# Designing a minibinder against a plasmid stabilization system protein

This site asks a binder to cover greasy side chains on both helices and strands, while accommodating the polar and charged groups among them. Burying nonpolar surface generally favors association, but burying a polar group without a partner carries a cost. The target is a plasmid stabilization system protein from Bacteria candidate phyla, possibly a single domain of it.

Target sequence: MYQIILEKKVQKFLLKHKGQPLVAQFRQALTQLALNPYQNNLDIKILVGLPHSYRLRIGKWRFLYEIIDEKIIINFFDAGAR

The binder has 82 residues and three helices.

Starting design: DNHSDDEKFQKYVKSGNKEMIKLYKKFQKYFKKYRRLKRIISRLKAKGSSKKLIRKYQKKAKKVQKKLMPLMQKMLEIFFDQ

Modelled complex:
């Protein structure tokens, strides 16, 4: 399993939307990503131009993260609508 | 390299939750063991070691993962309930 890290921008986005159903969906996605970031049923695309970086879509929201395999870390560094 | 881990620990400490601090420290203790086991497995595979030996260490890593998952779930719960 991977350790999940949420950078400040992502934390602020989640707190701004506290209580919305999509926050709970994102939390559940974190659990699945931690277990296997490479095999899951999540809406994930590779980010072109950034090494080891991906976009997770949750409804109208998107979350950007990187996988640091040597440390077994998933680092979420951006979040937004669309 | 451990400097990045201190910064991420600071994020959890700023929540002011004593339970979060205890969970984070316990998680890091087990996660350090987990990373060591995964590194051993990677090295054994690269050497062409027997499948039996590799499976032995995979089983050890799985046992540690079973300890890590509840800790991660609890830390996520505390974060999303703030």
């Amino acid at each position: 399993m991977y350790q999940i890290i949420l950078e400040k921008k992502v934390q602020k986005f989640l707190l701004k939307h506290k209580g919305q159903p999509l926050v709970a969906q994102f939390r559940q996605a974190l659990t699945q990503l931690a277990l296997n970031p490479y095999q899951n049923n999540l809406d994930i695309k590779i980010l072109v131009g950034l090494p080891h970086s991906y976009r997770l879509r949750i409804g109208k929201w998107r979350f950007l993260y990187e996988i640091i395999d040597e440390k077994i870390i998933i680092n979420f560094f951006d979040a937004g609508a669309r | 390299d451990n400097h990045s881990d201190d910064e991420k620990f600071q994020k959890y400490v700023k929540s002011g939750n004593k339970e979060m601090i205890k969970l984070y420290k316990k998680f890091q203790k087990y996660f350090k063991k987990y990373r060591r086991l995964k590194r051993i497995i990677s090295r054994l595979k690269a050497k062409g070691s027997s499948k039996k030996l590799i499976r032995k260490y995979q089983k050890k890593a799985k046992k540690v993962q079973k300890k890590l998952m509840p800790l991660m779930q609890k830390m996520l719960e505390i974060f999303f309930d703030q």

Every structure and outcome here comes from prediction, with no affinity measured. In each round, a script mutates the binder, and the variant is compared with the working design, the best one so far.

## The target's N-terminus and helical face

Round 1 changes glutamine 65 to aspartate, leucine 76 to valine and glutamate 77 to aspartate, all in helix 3. The result is a large predicted loss. In the starting binder, Gln65 hydrogen-bonds to the backbone of target Met1, Leu76 rests against target Leu30, and Glu77 grazes target Arg27. The variant cannot be placed reliably, so its contacts are unknown. Each replacement is shorter and may fall short of its partner, but their effects cannot be separated.

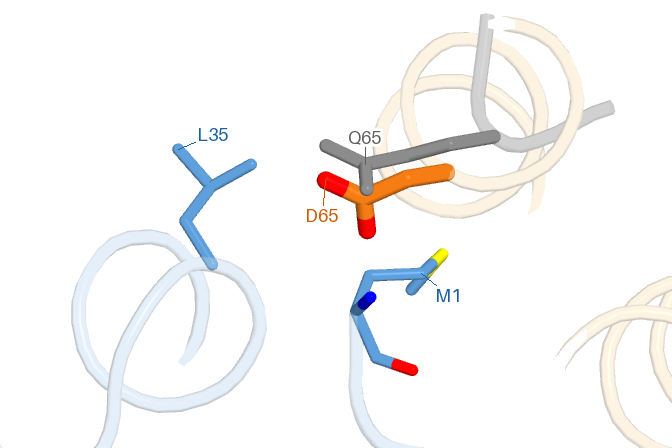
Glutamine 65 to aspartate, overlaid on the earlier pose near target Met1 and Leu35, with the old side chain gray, the new one orange and target residues blue. In every panel, a dashed line is a polar contact in that particular model; only those that persist from model to model count as bonds in the text.

Round 2 changes only leucine 68 to phenylalanine, and predicted affinity falls steeply. Binder Leu68, in helix 3, lies against target Met1; with the ring in its place, no dependable binding geometry emerges. Both residues are hydrophobic, so the likely problem is shape, with a broad, rigid ring crowding a space that suits leucine.

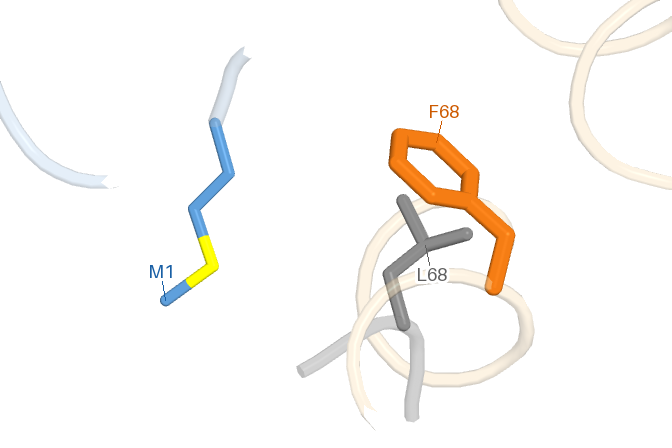
Leucine 68 to phenylalanine, beside target Met1.

Round 3 combines phenylalanine 27 to aspartate, phenylalanine 31 to leucine and glutamate 77 to aspartate. It comes out far behind in the prediction. Both rings project from binder helix 2, Phe27 covering target Met1 and Gln3, and Phe31 covering target Gln3 and Ile72. The variant's position is uncertain. Putting a charge into this nonpolar cover while shrinking its neighbor plausibly spoils the fit.

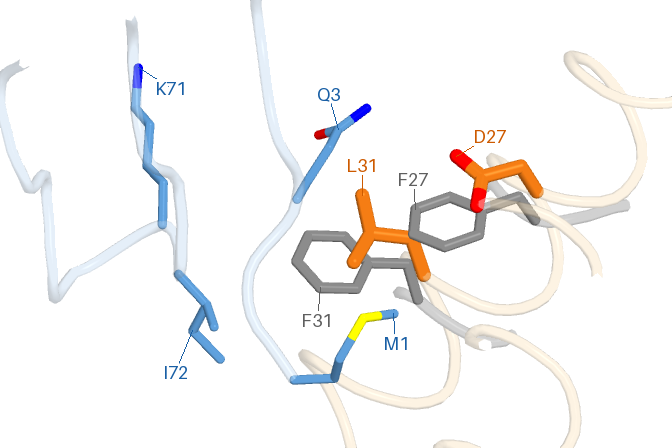
Phenylalanine 27 to aspartate and phenylalanine 31 to leucine, with target Met1, Gln3, Lys71 and Ile72.

In round 4, the mutations are leucine 68 to isoleucine, glutamate 77 to leucine and phenylalanine 80 to aspartate. The modelled interface deteriorates severely. Binder Phe80, near the end of helix 3, ordinarily nestles among target Leu14, Val23, Phe26, Arg27 and Leu30, and the variant has no trustworthy placement. A carboxylate in this mostly greasy pocket is a natural suspect, although the altered branching beside target Met1 or the leucine at binder position 77 could contribute.

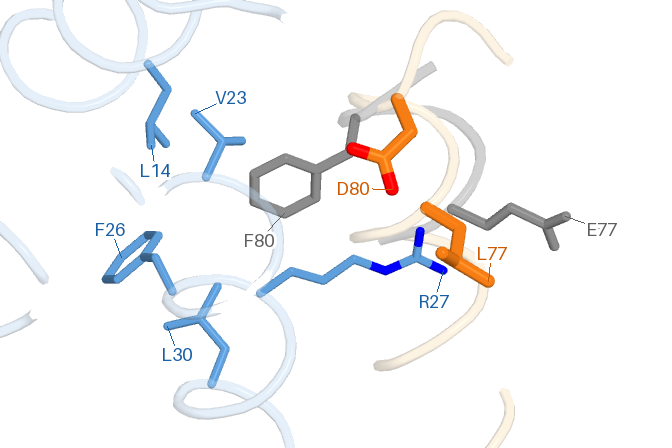
Phenylalanine 80 to aspartate and glutamate 77 to leucine, overlaid on the earlier pose with target Leu14, Val23, Phe26, Arg27 and Leu30.

Round 5 takes tyrosine 34 to phenylalanine, glutamine 73 to leucine and phenylalanine 80 to leucine, for a clear predicted loss. Binder Tyr34, in helix 2, touches target Met1 and Ile72 and hydrogen-bonds to the Met1 backbone, while binder Gln73 only brushes target Arg27 and Thr31. Again the docking is unresolved. Removing the tyrosine hydroxyl and shrinking the pocket residue could each matter. The starting design remains the working design.

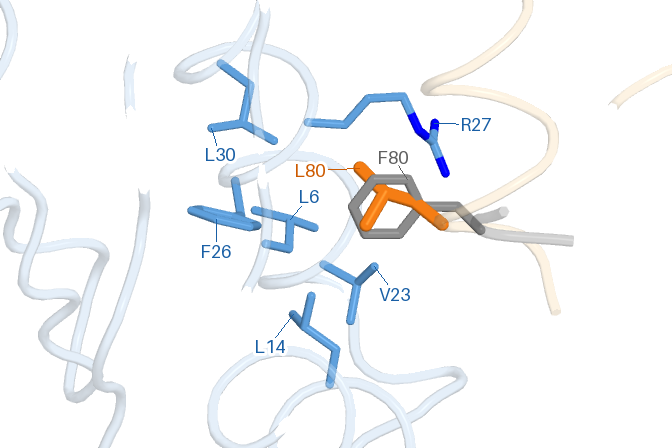
Phenylalanine 80 to leucine, among target Leu6, Leu14, Val23, Phe26, Arg27 and Leu30.

## Along helix 3

Round 6 changes methionine 72 to phenylalanine, and the modelled interface improves. Binder Met72 contacts target Met1 and Ala34. The ring keeps those partners and also reaches target Ile4 and Thr31, apparently filling space between a strand and a helix. Since this mutation is made alone, it earns the credit, and it enters the working design.

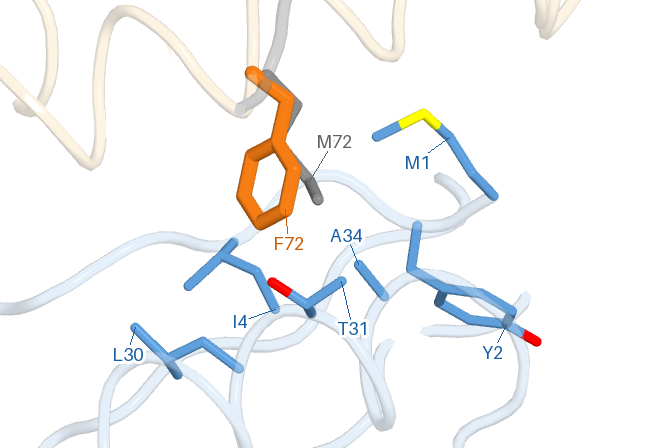
Methionine 72 to phenylalanine, with target Met1, Tyr2, Ile4, Leu30, Thr31 and Ala34.

Round 7 brings lysine 8 to glutamate, phenylalanine 72 to leucine and glutamine 73 to valine. Predicted affinity falls sharply. Binder Leu72 retains only target Met1, and Val73 cannot make the hydrogen bond to target Thr31 that Gln73 forms in the working design. New contacts from binder Glu8 to target Ile5, and from binder Leu76 to target Leu30, do not compensate. The result fits a need for a large ring at position 72, without isolating it.

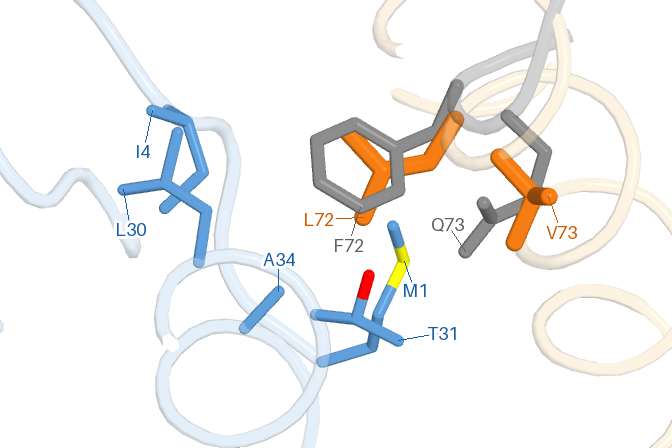
Phenylalanine 72 to leucine and glutamine 73 to valine, with target Met1, Ile4, Leu30, Thr31 and Ala34.

Round 8 changes arginine 55 to glutamine, and the prediction is essentially unchanged. Neither side chain at this helix 3 position makes lasting contact with the target, which probably explains why removing the charge matters little. The mutation is not kept.

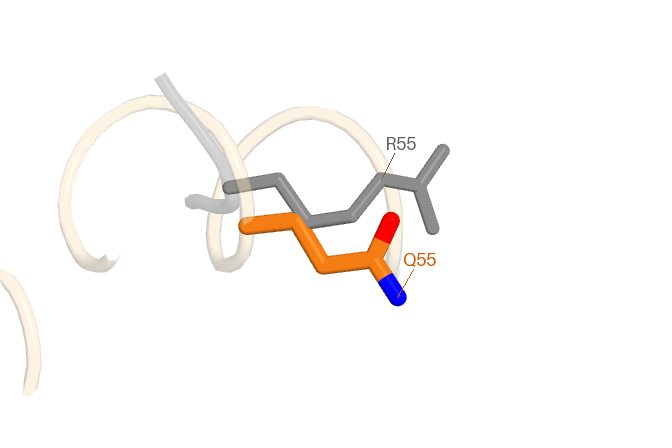
Arginine 55 to glutamine, with no target residue close enough to be drawn.

## Helix 2 and the target's strands

Round 9 changes phenylalanine 31 to valine, tyrosine 34 to lysine and glutamine 82 to glutamate, giving a heavy predicted loss. In the working design, both aromatic residues lean on target Ile72, while binder Gln82 touches target Leu15 and bonds through its backbone to target Lys18. The model cannot settle on a placement for the variant. Glutamate could still make a backbone bond, so the missing rings are the likelier cause.

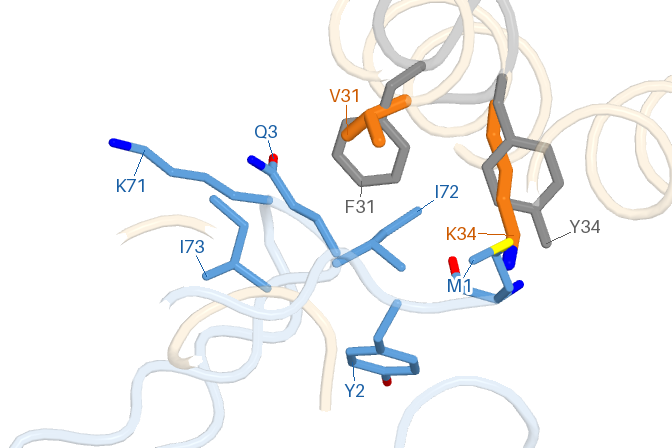
Phenylalanine 31 to valine and tyrosine 34 to lysine, overlaid on the earlier pose near target Met1, Gln3 and Ile72.

Round 10 changes phenylalanine 9 to leucine, arginine 35 to glutamine and lysine 38 to histidine. This variant comes out ahead in the prediction. Binder Arg35 lies along target Lys71 and Ile72, whereas Gln35 hydrogen-bonds to the Lys71 backbone. Binder His38 keeps the lysine's contact with target Ile72, and position 9 has no persistent partner before or after. The new bond and reduced positive charge near a target lysine may both help. All three mutations are carried forward.

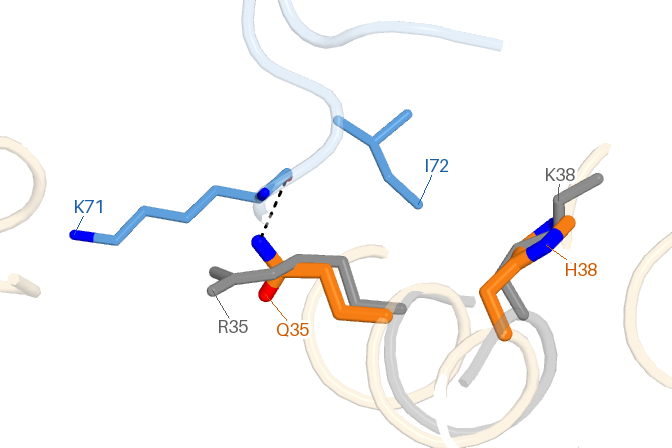
Arginine 35 to glutamine and lysine 38 to histidine, beside target Lys71 and Ile72.

Round 11 takes tyrosine 34 to leucine, glutamine 35 to phenylalanine and histidine 38 to tryptophan. The variant finishes far behind in the prediction. Its position on the target is unclear, but neither Leu34 nor Phe35 has a side chain able to reproduce the hydrogen bonds to the backbone of target Met1 and Lys71. Tryptophan may also be too bulky beside target Ile72.

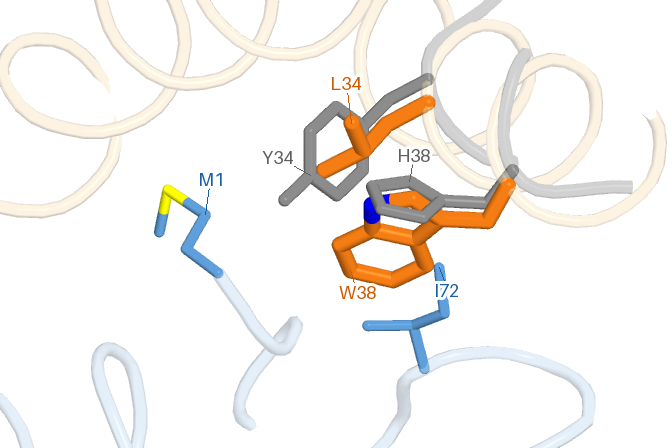
Tyrosine 34 to leucine and histidine 38 to tryptophan, overlaid on the earlier pose with target Met1 and Ile72.

## Helix 1 and the end of helix 3

Round 12 changes lysine 8 to arginine, lysine 11 to leucine and isoleucine 21 to alanine. Predicted affinity holds about level. Binder Arg8 touches target Ile5 as the lysine does, position 11 trades contact with target Lys8 for a glancing one with target Gln11, and position 21 stays out of contact. The bond from binder Gln73 to target Thr31 disappears without evident net cost. The working design stays as it is.

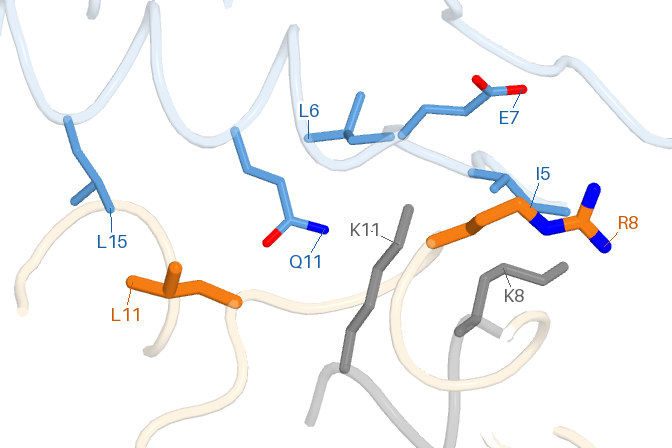
Lysine 8 to arginine and lysine 11 to leucine, with the old binder overlaid on the new pose near target Ile5, Glu7 and Gln11.

Round 13 changes phenylalanine 80 to leucine on its own, and the modelled interface deteriorates. Binder Leu80 still reaches target Leu14, Val23 and Arg27 but loses Phe26 and Leu30. Binder Phe72 and Leu76 pick up target Leu30, and Leu76 also meets target Arg27, yet this does not make up the difference. The pocket appears to need the ring's full size, consistent with rounds 4 and 5.

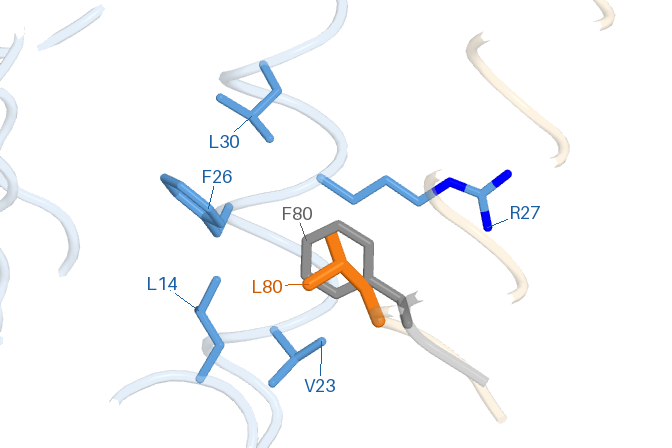
Phenylalanine 80 to leucine, with target Leu14, Val23, Phe26, Arg27 and Leu30.

Round 14 combines glutamine 10 to aspartate, glycine 16 to isoleucine and methionine 20 to glutamine, for a predicted gain. Of the new residues, only Ile16, in the loop after helix 1, even skims the target, at Gln11. Elsewhere, binder Asp5 now meets target Ile68 and forms a salt bridge with target Lys71, while binder Gln73 loses its bond to target Thr31. Helix 1 may be seated better, though the contacts do not reveal which mutation is responsible. This becomes the working design.

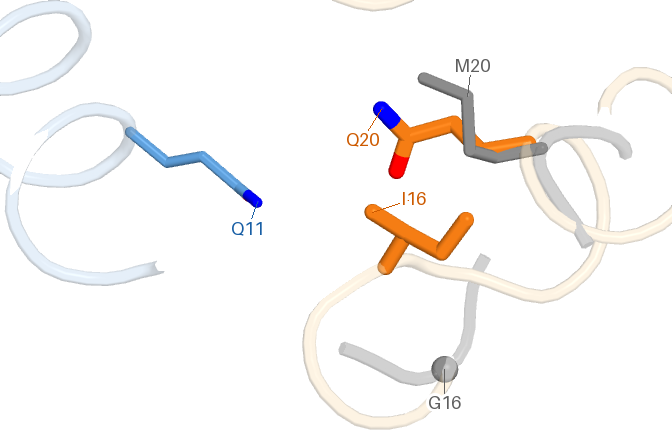
Glycine 16 to isoleucine and methionine 20 to glutamine, with the old binder overlaid on the new pose near target Gln11.

Round 15 changes lysine 8 to tyrosine, tyrosine 12 to phenylalanine and phenylalanine 79 to leucine. Predicted affinity falls a long way. Binder Tyr8 replaces a salt bridge to target Glu66 with a hydrogen bond and touches target Ile5, Ile68 and Asn75, and binder Lys11 pairs with target Glu7. However, binder position 12 lets go of target Ile5 and Leu6, and position 79 keeps target Leu6 but loses Gln11, Leu14 and Leu15. Binder Leu9 also leaves target Ile5 and Ile73, and binder Asp5 leaves target Ile68. The lost packing seems to outweigh the additions.

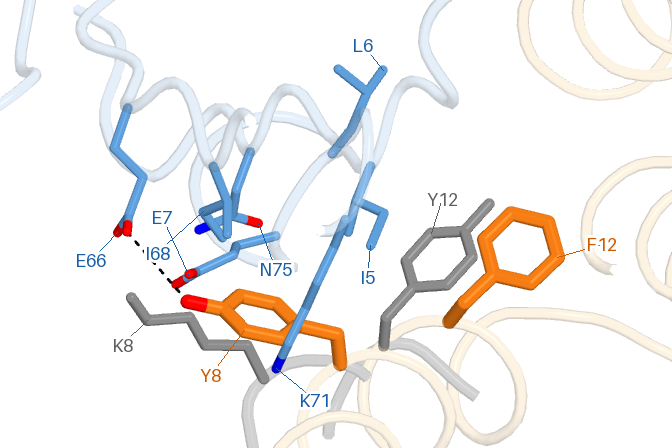
Lysine 8 to tyrosine and tyrosine 12 to phenylalanine, with target Ile5, Leu6, Glu66, Ile68 and Asn75.

Round 16 changes tyrosine 12 to glutamine, valine 13 to isoleucine and asparagine 17 to histidine. The predicted loss is large, and the binder shifts. Binder Tyr12 covers target Ile5 and Leu6, whereas Gln12 merely brushes target Leu15. Binder Ile13 now meets target Lys8 and Lys12, binder Leu9 meets target Lys12, Leu15 and Lys16, and His17 remains uninvolved. Binder Asp5 loses target Ile68 and Lys71. Together with round 15, this suggests that tyrosine helps hold helix 1 in place, though neither round tests it alone.

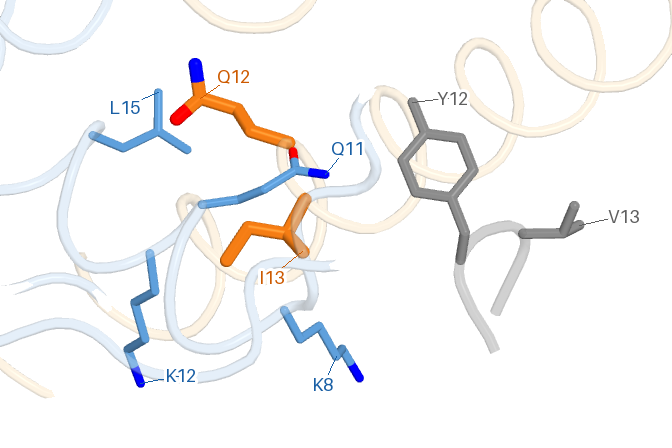
Tyrosine 12 to glutamine and valine 13 to isoleucine, with the old binder overlaid on the new pose near target Lys8, Gln11, Lys12 and Leu15.

## The whole interface

The best design overall is that of round 14, which also carries the mutations of rounds 6 and 10. It comes out far ahead of the start in the prediction, with a confidently modelled interface.

Final design: DNHSDDEKLDKYVKSINKEQIKLYKKFQKYFKKYQRLHRIISRLKAKGSSKKLIRKYQKKAKKVQKKLMPLFQKMLEIFFDQ

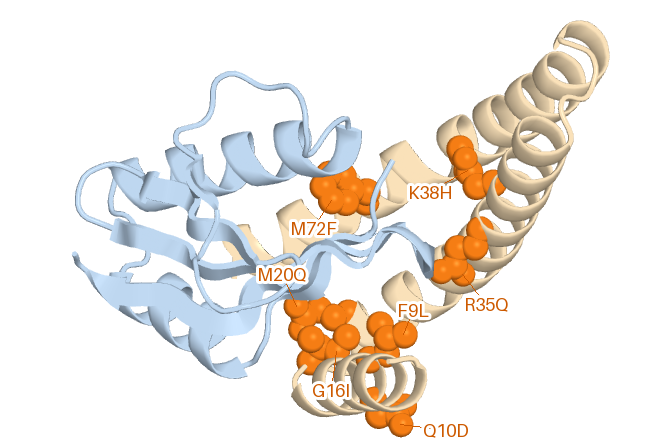
The final complex, with the target pale blue, the binder pale orange and side chains that differ from the start as orange spheres.

The predictions favor large aromatic side chains against this target's helices. Single mutations support phenylalanine at binder position 72, between target Met1, Ile4, Thr31 and Ala34, and at position 80, in the pocket around target Phe26. Around target Met1, they favor leucine over phenylalanine at binder position 68.

Evidence from combined mutations is less direct. It favors keeping binder Phe27, Phe31 and Tyr34 over the target's N-terminus and strands, and binder Phe79 against target Leu6, Leu14 and Leu15. It also favors side chains that hydrogen-bond to the target's backbone, as binder Tyr34, Gln35 and Gln65 do. In helix 1, the preferred arrangement sets binder Leu9 and Tyr12 against target Ile5, with salt bridges from binder Asp5 and Asp6 to target Lys71 and from binder Lys8 to target Glu66.

On these predictions, the changes to avoid are shrinking the interface rings, placing charges in greasy patches, removing partners of the target's backbone, and adding bulk where the fit already appears snug.